# Designing a nanobody against a Chloroflexota STAS/SEC14 domain-containing protein

The nanobody covered a surface of this STAS/SEC14 domain-containing protein made up of a helix near the C-terminus, a neighbouring strand, part of another helix and several loops. Structures were computed rather than measured, as was every verdict on binding.

Target sequence: MPVTLELIENGRVLSVTFIDPWAMSDALSLFPELERIYNAAERPIHALIDARQSKLPSSGALRARESPAFKHPMSGHMAVVGAASVVRAVAETVFRLARFQRVTFFDTYEEGLAFLRTLLAQEAEASADSQATMNS

Starting nanobody (VHH): QVQLQESGGGLVQAGGSLRLSCAASGSVSRNYVITWYRQAPGKQREWVATMANPDNIRYASSVEGRFTLSRDNAKNTVYLQMNSLKPEDTAVYYCNLIQGKDMYWGQGTQVTVSS

Here is the predicted structure of the unmutated complex.
Amino acid sequence: MPVTLELIENGRVLSVTFIDPWAMSDALSLFPELERIYNAAERPIHALIDARQSKLPSSGALRARESPAFKHPMSGHMAVVGAASVVRAVAETVFRLARFQRVTFFDTYEEGLAFLRTLLAQEAEASADSQATMNS
Amino acid sequence: QVQLQESGGGLVQAGGSLRLSCAASGSVSRNYVITWYRQAPGKQREWVATMANPDNIRYASSVEGRFTLSRDNAKNTVYLQMNSLKPEDTAVYYCNLIQGKDMYWGQGTQVTVSS
Repeated sequence: MPVTLELIENGRVLSVTFIDPWAMSDALSLFPELERIYNAAERPIHALIDARQSKLPSSGALRARESPAFKHPMSGHMAVVGAASVVRAVAETVFRLARFQRVTFFDTYEEGLAFLRTLLAQEAEASADSQATMNS
Repeated sequence: QVQLQESGGGLVQAGGSLRLSCAASGSVSRNYVITWYRQAPGKQREWVATMANPDNIRYASSVEGRFTLSRDNAKNTVYLQMNSLKPEDTAVYYCNLIQGKDMYWGQGTQVTVSS
């Protein structure tokens, strides 16, 4: 499977792994499942894009701009890990055209995952604060 | 709306230290995440460090052990202490604030490390 999807961090992070060779149709085929996951979400779901084994940019990359991961109200922040420079440049063009700004690039998987865990920890604190009888 | 102002950049010799500040103003919530990024000439922007609170801080491997994040909640200011600076640390350093799905950027501060 050249493009695979897994929910991790107790359903709070969508992990998507790209392994060469992959085609844009492989990525697009995930869109119905992404939509279903986001539609069922009660809290925003972040994304971890594992590009460590993706060295070649895919033809037709702009077709990805309609992804639920960019457009759905329940999509959160995106961490892209291990992207080669040319793959990153293509991805940044797609993000710009999708008007998606909630993305950060990391050299390692561990750094990207730690970043997302930091966001999850902040969200847990924010939820606890909102339930407290705090002044505005 | 949140405004971020970086300061503390400058020219320093290799092995030296600098402390960058990121002051946040406007509608800043109590629960925000500060991230520092840097961009060297001709290079893509890279992640440096992220802090949600004093017990939840992460650093890029290239700076771990040399850089330290801290926060002054009374001033809504985050500091990046940069020790043992190398010429490779030369870059414009950007402060970024995340609260919920909102993401805010400062204008950047130049750090130049001479050999």

Numbering runs sequentially along each chain, without an antibody scheme. The binder's CDR1 and CDR2 lay along the target helix bearing T118, Q122 and D129, while CDR3 reached the loops around target H77 and R102. Its framework met target R88, T104, F106 and E111. Each step mutated the parent, meaning the best design up to that point.

## 1. I98→V and K101→R

In CDR3, I98 rested against target H77, F115 and L119, while K101 hydrogen-bonded to the target backbone at P73 and S75, near the like-charged R102. With both mutations, the complex was predicted to form about as readily as the parent's, so the parent stayed. The shorter V98 had no lasting contact, and binder M103 gained one with target Q101. R101 kept both the backbone bonds and the potential repulsion.

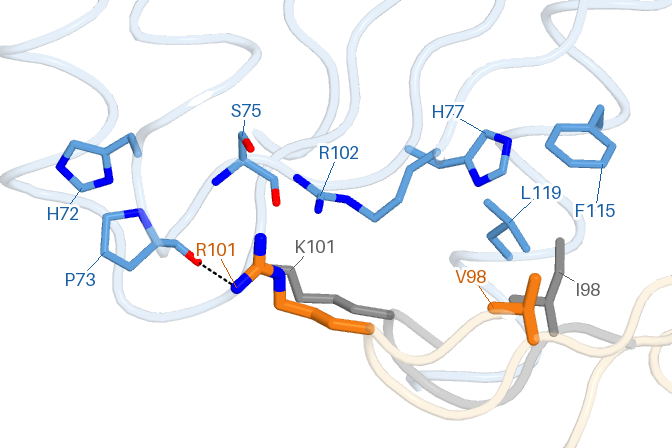
I98→V and K101→R near target P73, H77 and R102, with old side chains gray, new ones orange and target residues blue. Here and below, any dashes link polar atoms that lie close in one sampled model; the text goes by what most predictions agree on, which may be fewer bonds.

## 2. G100→N and M103→Q

In CDR3, the G100 backbone hydrogen-bonded to target H77, and M103 grazed target Q101 and R102. In terms of predicted binding, the pair was neither a gain nor a loss, and it was dropped. N100 lost the H77 bond and binder K101 its bond to target S75, but Q103 bonded to the backbone of target Q101, perhaps compensating.

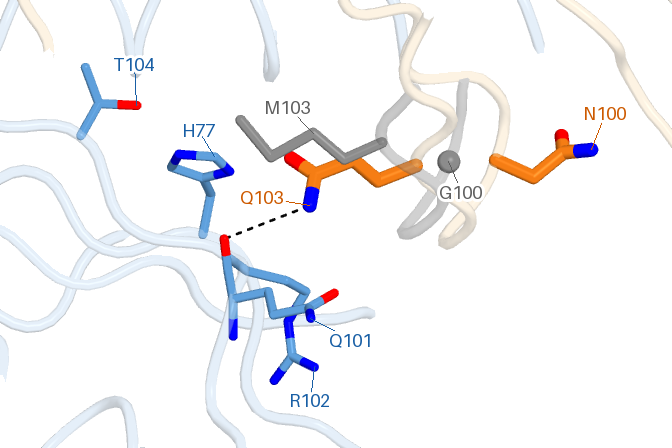
G100→N and M103→Q with target H77, Q101, R102 and T104.

## 3. N56→H

N56 in CDR2 lay against target T118 and hydrogen-bonded to it. Histidine, when placed in the parent, left modelled binding about where it was and was not kept. Its ring settled on target A121 instead, apparently an even trade.

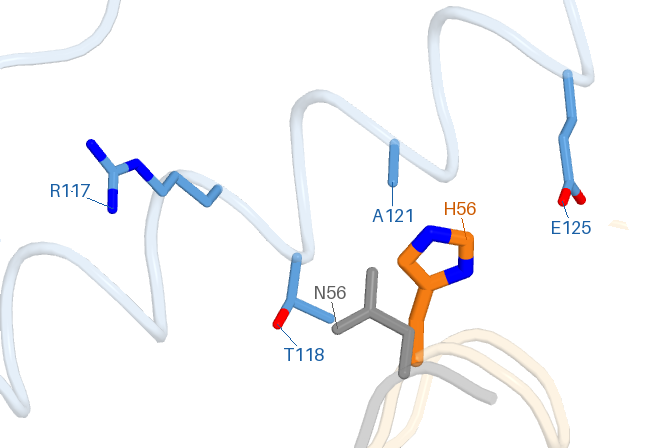
N56→H with target R117, T118, A121 and E125.

## 4. N53→E

N53 in CDR2 hydrogen-bonded to target E125. Judged against the parent, glutamate conferred no clear change in predicted binding and was set aside. E53 only brushed target Q122 and E125, and binder N56 no longer lay against target T118, suggesting that these contacts were dispensable.

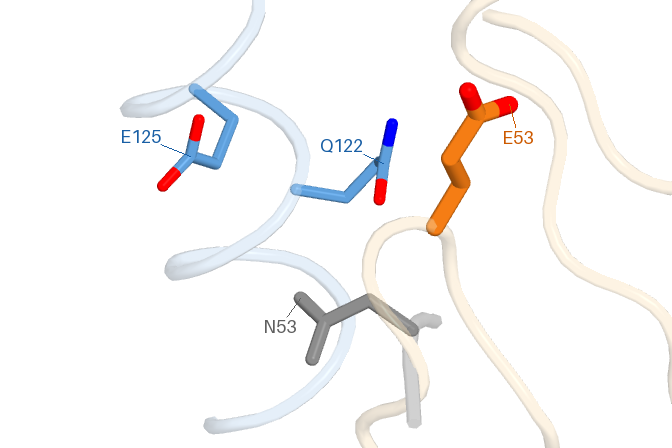
N53→E with target Q122 and E125.

## 5. Y32→A

Y32 in CDR1 made only glancing contact with target Q122. The alanine mutant was expected to bind much as the parent did, and the parent stood. A32 made the same faint contact, so the ring probably contributed little.

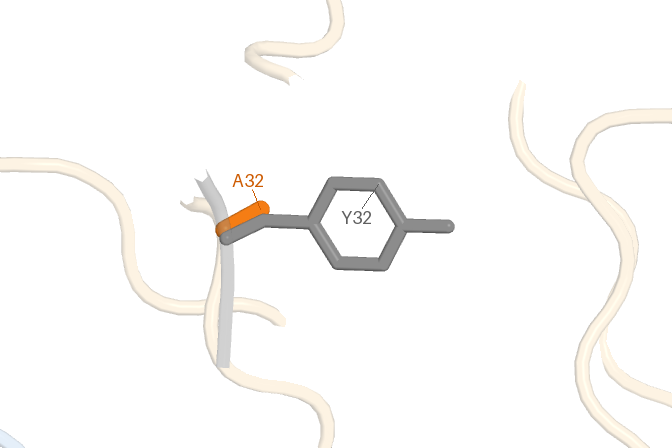
Y32→A, with no target residue close enough to draw.

## 6. N31→Y

N31 in CDR1 touched target Q122 and A126, hydrogen-bonding to D129 and, through its own backbone, to Q122. With tyrosine here, the complex was predicted to form more readily, and this design became the parent.

Y31 lay along target Q122, E125, A126 and D129 and still bonded to D129. Binder Y32 gained a backbone bond to target Q122, and binder K101 a contact with target P44. Tyrosine likely suited the site because its ring could cover more of the helix while its hydroxyl remained available for hydrogen bonding.

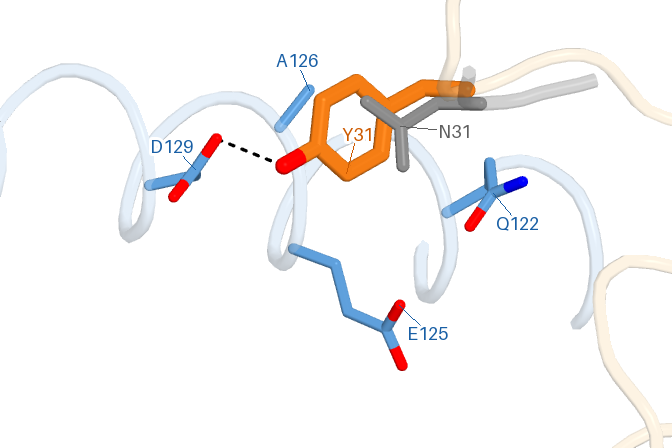
N31→Y with target Q122, E125, A126 and D129.

## 7. A52→H

A52 in CDR2 sat against target Q122. In terms of predicted binding, histidine was a setback from the parent and was rejected. H52 contacted target A121, Q122 and E125 and hydrogen-bonded to E125, but binder Y32 lost its backbone bond to Q122. The larger side chain may have unsettled neighbouring CDR1, costing more than its own contacts returned.

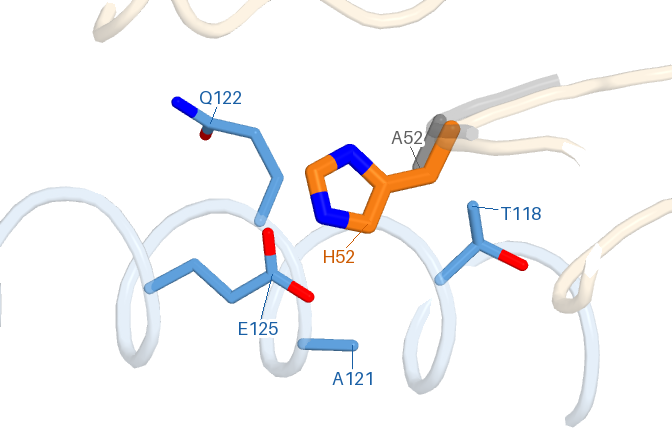
A52→H with target T118, A121, Q122 and E125.

## 8. N53→Y and I98→T

N53 in CDR2 bonded to target E125, and I98 in CDR3 leaned on target H77, F115 and L119. Placed in the parent, the mutations shifted computed binding unfavorably and were discarded.

Y53 made a backbone bond to target Q122 instead, and T98 had no stable contact. Binder N56 and G100 lost their hydrogen bonds and R58 its contact with target A114, although binder S61 gained a bond to target E111. The scattered losses suggested a disturbed fit, attributable to neither mutation alone.

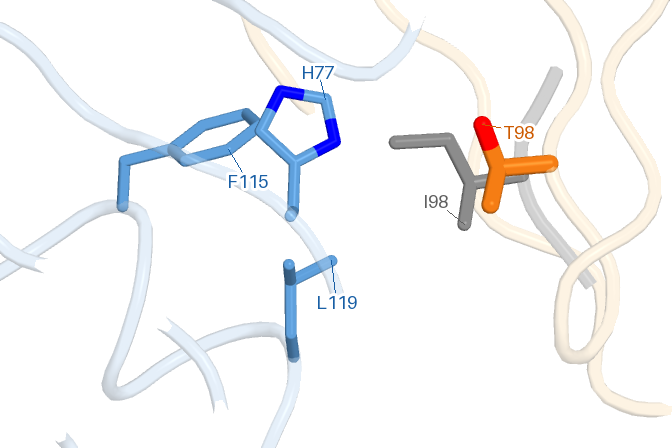
I98→T with target H77, F115 and L119.

## 9. K101→L

K101 in CDR3 touched target P44 and bonded to the P73 backbone, with its positive charge close to target R102. Judged against the parent, leucine conferred greatly improved predicted binding and was carried forward.

L101 nestled against target P44, G76 and R102. Removing the charge probably relieved repulsion, which arginine had preserved in step 1, and let a nonpolar side chain lie against R102.

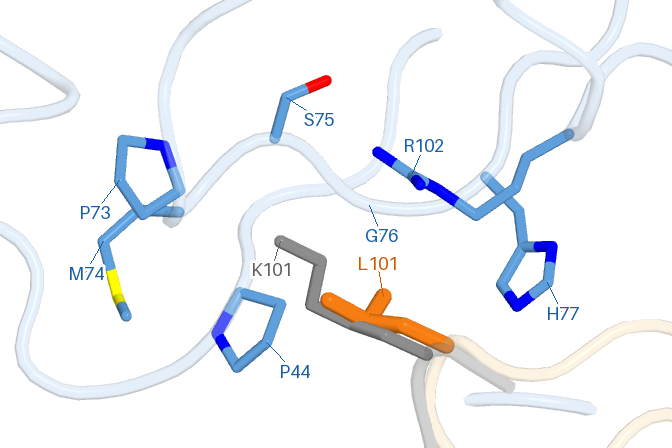
K101→L with target P44, P73, G76 and R102.

## 10. A52→G and R58→N

In CDR2, A52 touched target Q122, and R58 touched target A114. The double mutant was expected to bind more avidly than the parent, which it replaced.

G52 only skimmed target T118 and Q122, while N58 hydrogen-bonded to T118 and binder T50 came to rest against it. Smaller side chains may have let CDR2 sit more comfortably on the helix, though neither mutation was tested separately.

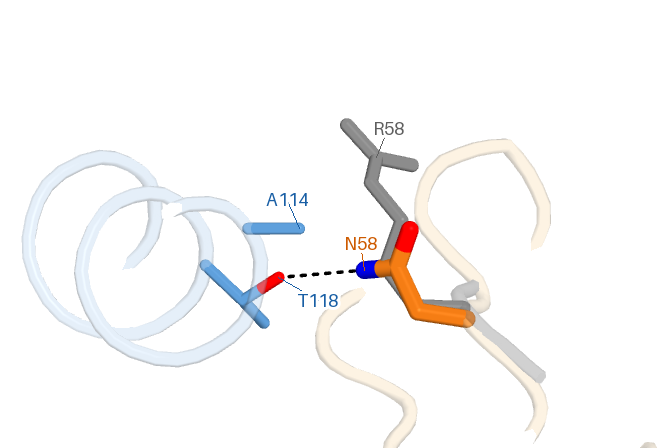
R58→N with target A114 and T118.

## 11. G100→A

G100 in CDR3 held target H77 through a backbone hydrogen bond. With alanine, the complex was predicted to form about as readily, and glycine stayed. A100 kept the bond, as might be expected of a main-chain interaction.

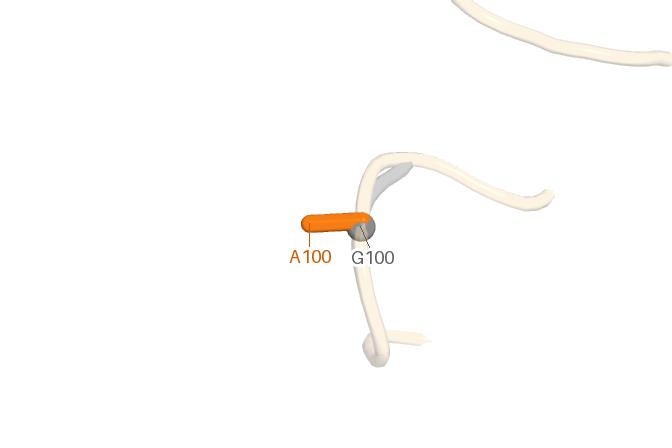
G100→A, with no target residue near enough to show.

## 12. I98→N

I98 in CDR3 now rested on target H77 and L119. In terms of modelled binding, asparagine was neither a gain nor a loss and was not adopted. N98 touched only H77, and binder M103 lost its contact there. A hydrophobic side chain thus seemed unnecessary at position 98.

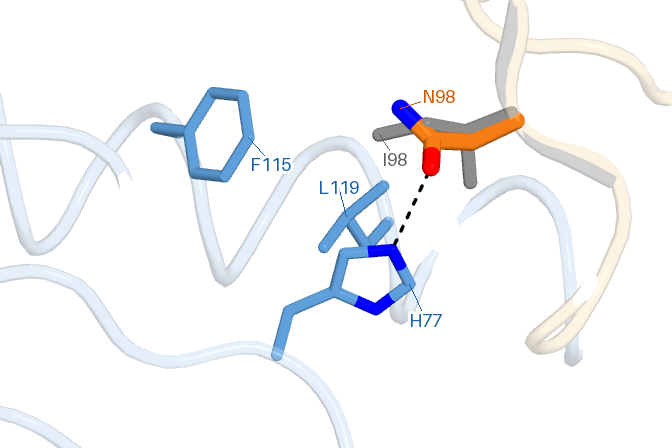
I98→N with target H77, F115 and L119.

## 13. S29→R and D55→E

Neither S29 in CDR1 nor D55 in CDR2 contacted the target consistently. The mutations, when placed in the parent, left predicted binding essentially where it was and were dropped. The new side chains found no partners either, and binder Y31 lost a backbone bond to target Q122 at no evident cost.

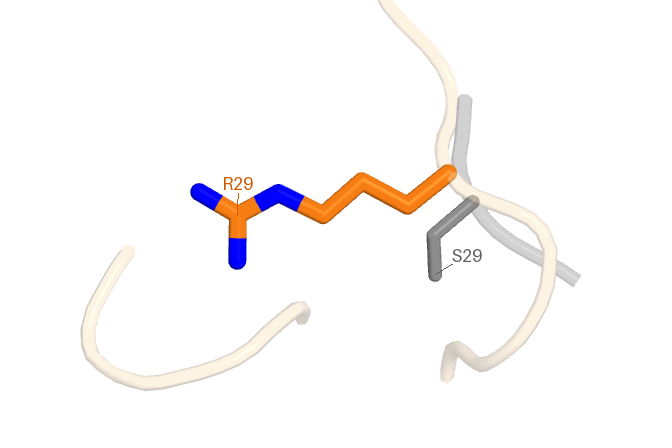
S29→R, with no target residue close enough to appear.

## 14. G100→P

The backbone of G100 in CDR3 still bonded to target H77. Judged against the parent, proline conferred no appreciable change in computed binding and was not retained. P100 preserved the bond, although binder L101 lost contact with target R102. The loop apparently did not need glycine's flexibility.

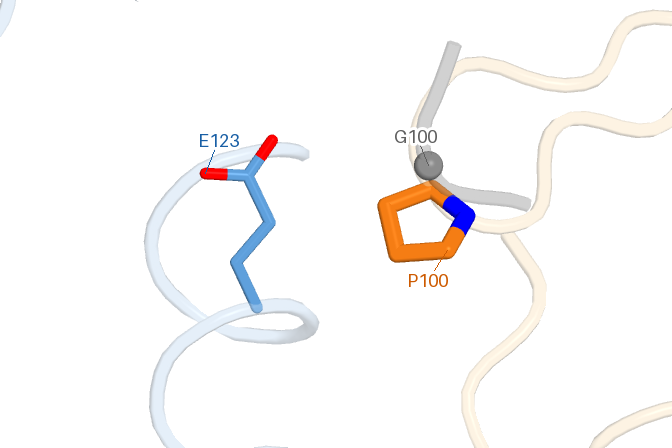
G100→P with target E123.

## 15. R30→S

R30 in CDR1 formed a salt bridge with target D129. The serine mutant was expected to bind about as well as the parent, which stayed. S30 lost the bridge and merely grazed target Q122. Salt bridges exposed to water often add little, which may have been the case here.

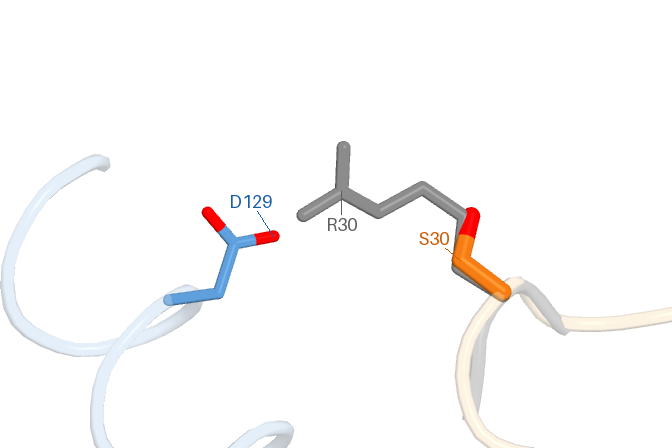
R30→S with target D129.

## 16. G52→R

G52 in CDR2 lay in light contact with target T118 and Q122. With arginine, the complex was predicted to form far less readily, and the mutation was rejected.

R52 ended up at a different patch, bonded to the backbone of target H72 and near the positive R102. Binder Y31 lost its hold on target A126 and its bond to D129, and binder Y32 lost its bond to target Q122. Arginine probably could not fit against the helix and displaced the binder, in line with the milder penalty for histidine.

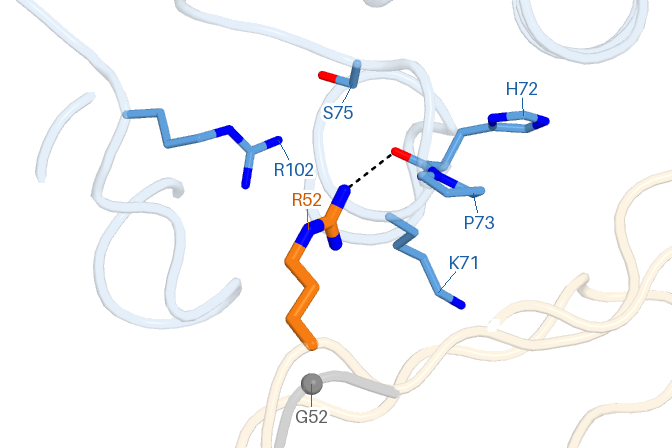
G52→R, with the old binder laid onto the new pose, near target H72, P73 and R102.

## 17. V33→S and L101→P

V33 in CDR1 sat against target T118, L119 and Q122, and L101 in CDR3 against target P44, G76 and R102. In terms of predicted binding, the pair was neither a gain nor a loss, so the parent remained.

S33 kept only faint contacts and P101 had no persistent ones. Binder Y31 and G100 lost backbone bonds, while binder M103 reached target Q101. The contacts did not explain this tolerance, but it hinted that step 9 owed more to removing a charge than to leucine's packing.

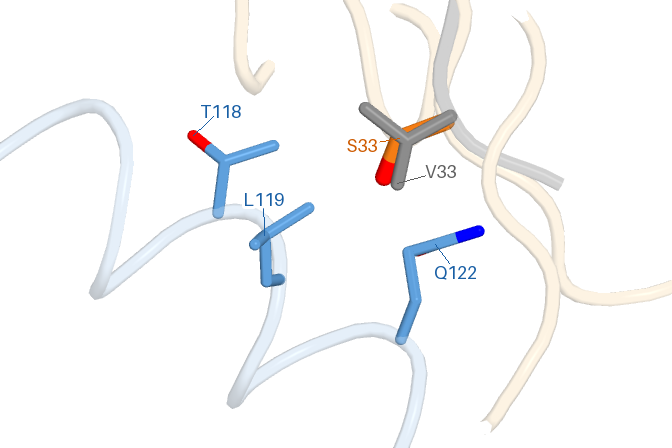
V33→S with target T118, L119 and Q122.

## The resulting design and what the target wants

The best design came from step 10 and carried N31→Y, A52→G, R58→N and K101→L. It was predicted to bind far better than the starting nanobody, with a confidently modelled interface.

Final sequence: QVQLQESGGGLVQAGGSLRLSCAASGSVSRYYVITWYRQAPGKQREWVATMGNPDNINYASSVEGRFTLSRDNAKNTVYLQMNSLKPEDTAVYYCNLIQGLDMYWGQGTQVTVSS

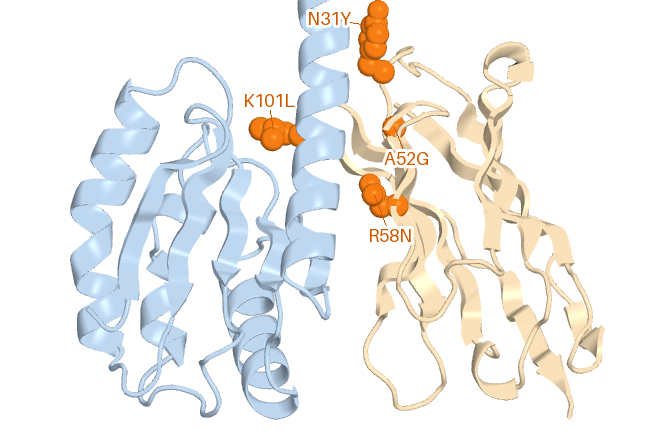
The final complex, with the target pale blue, the binder pale orange and side chains that differ from the start as orange spheres.

The predictions favored an uncharged residue at binder position 101, beside target R102, where leucine gave the largest gain. They also favored tyrosine at binder position 31, spanning the target helix from Q122 to D129. In CDR2 they preferred G52 and N58 as a pair, with the asparagine bonding to target T118.

Binder Y37, Q44, R45, W47 and S61 supplied the framework contacts with target R88, T104, F106 and E111, but were never varied, so their requirements remain unknown. Binder positions 30, 32, 53, 56, 98 and 100 each tolerated a single substitution without predicted benefit.

The predictions argued against positive charge at binder position 101, against combining Y53 with T98, and above all against bulk at position 52, where the target helix appeared to leave room for only a small residue.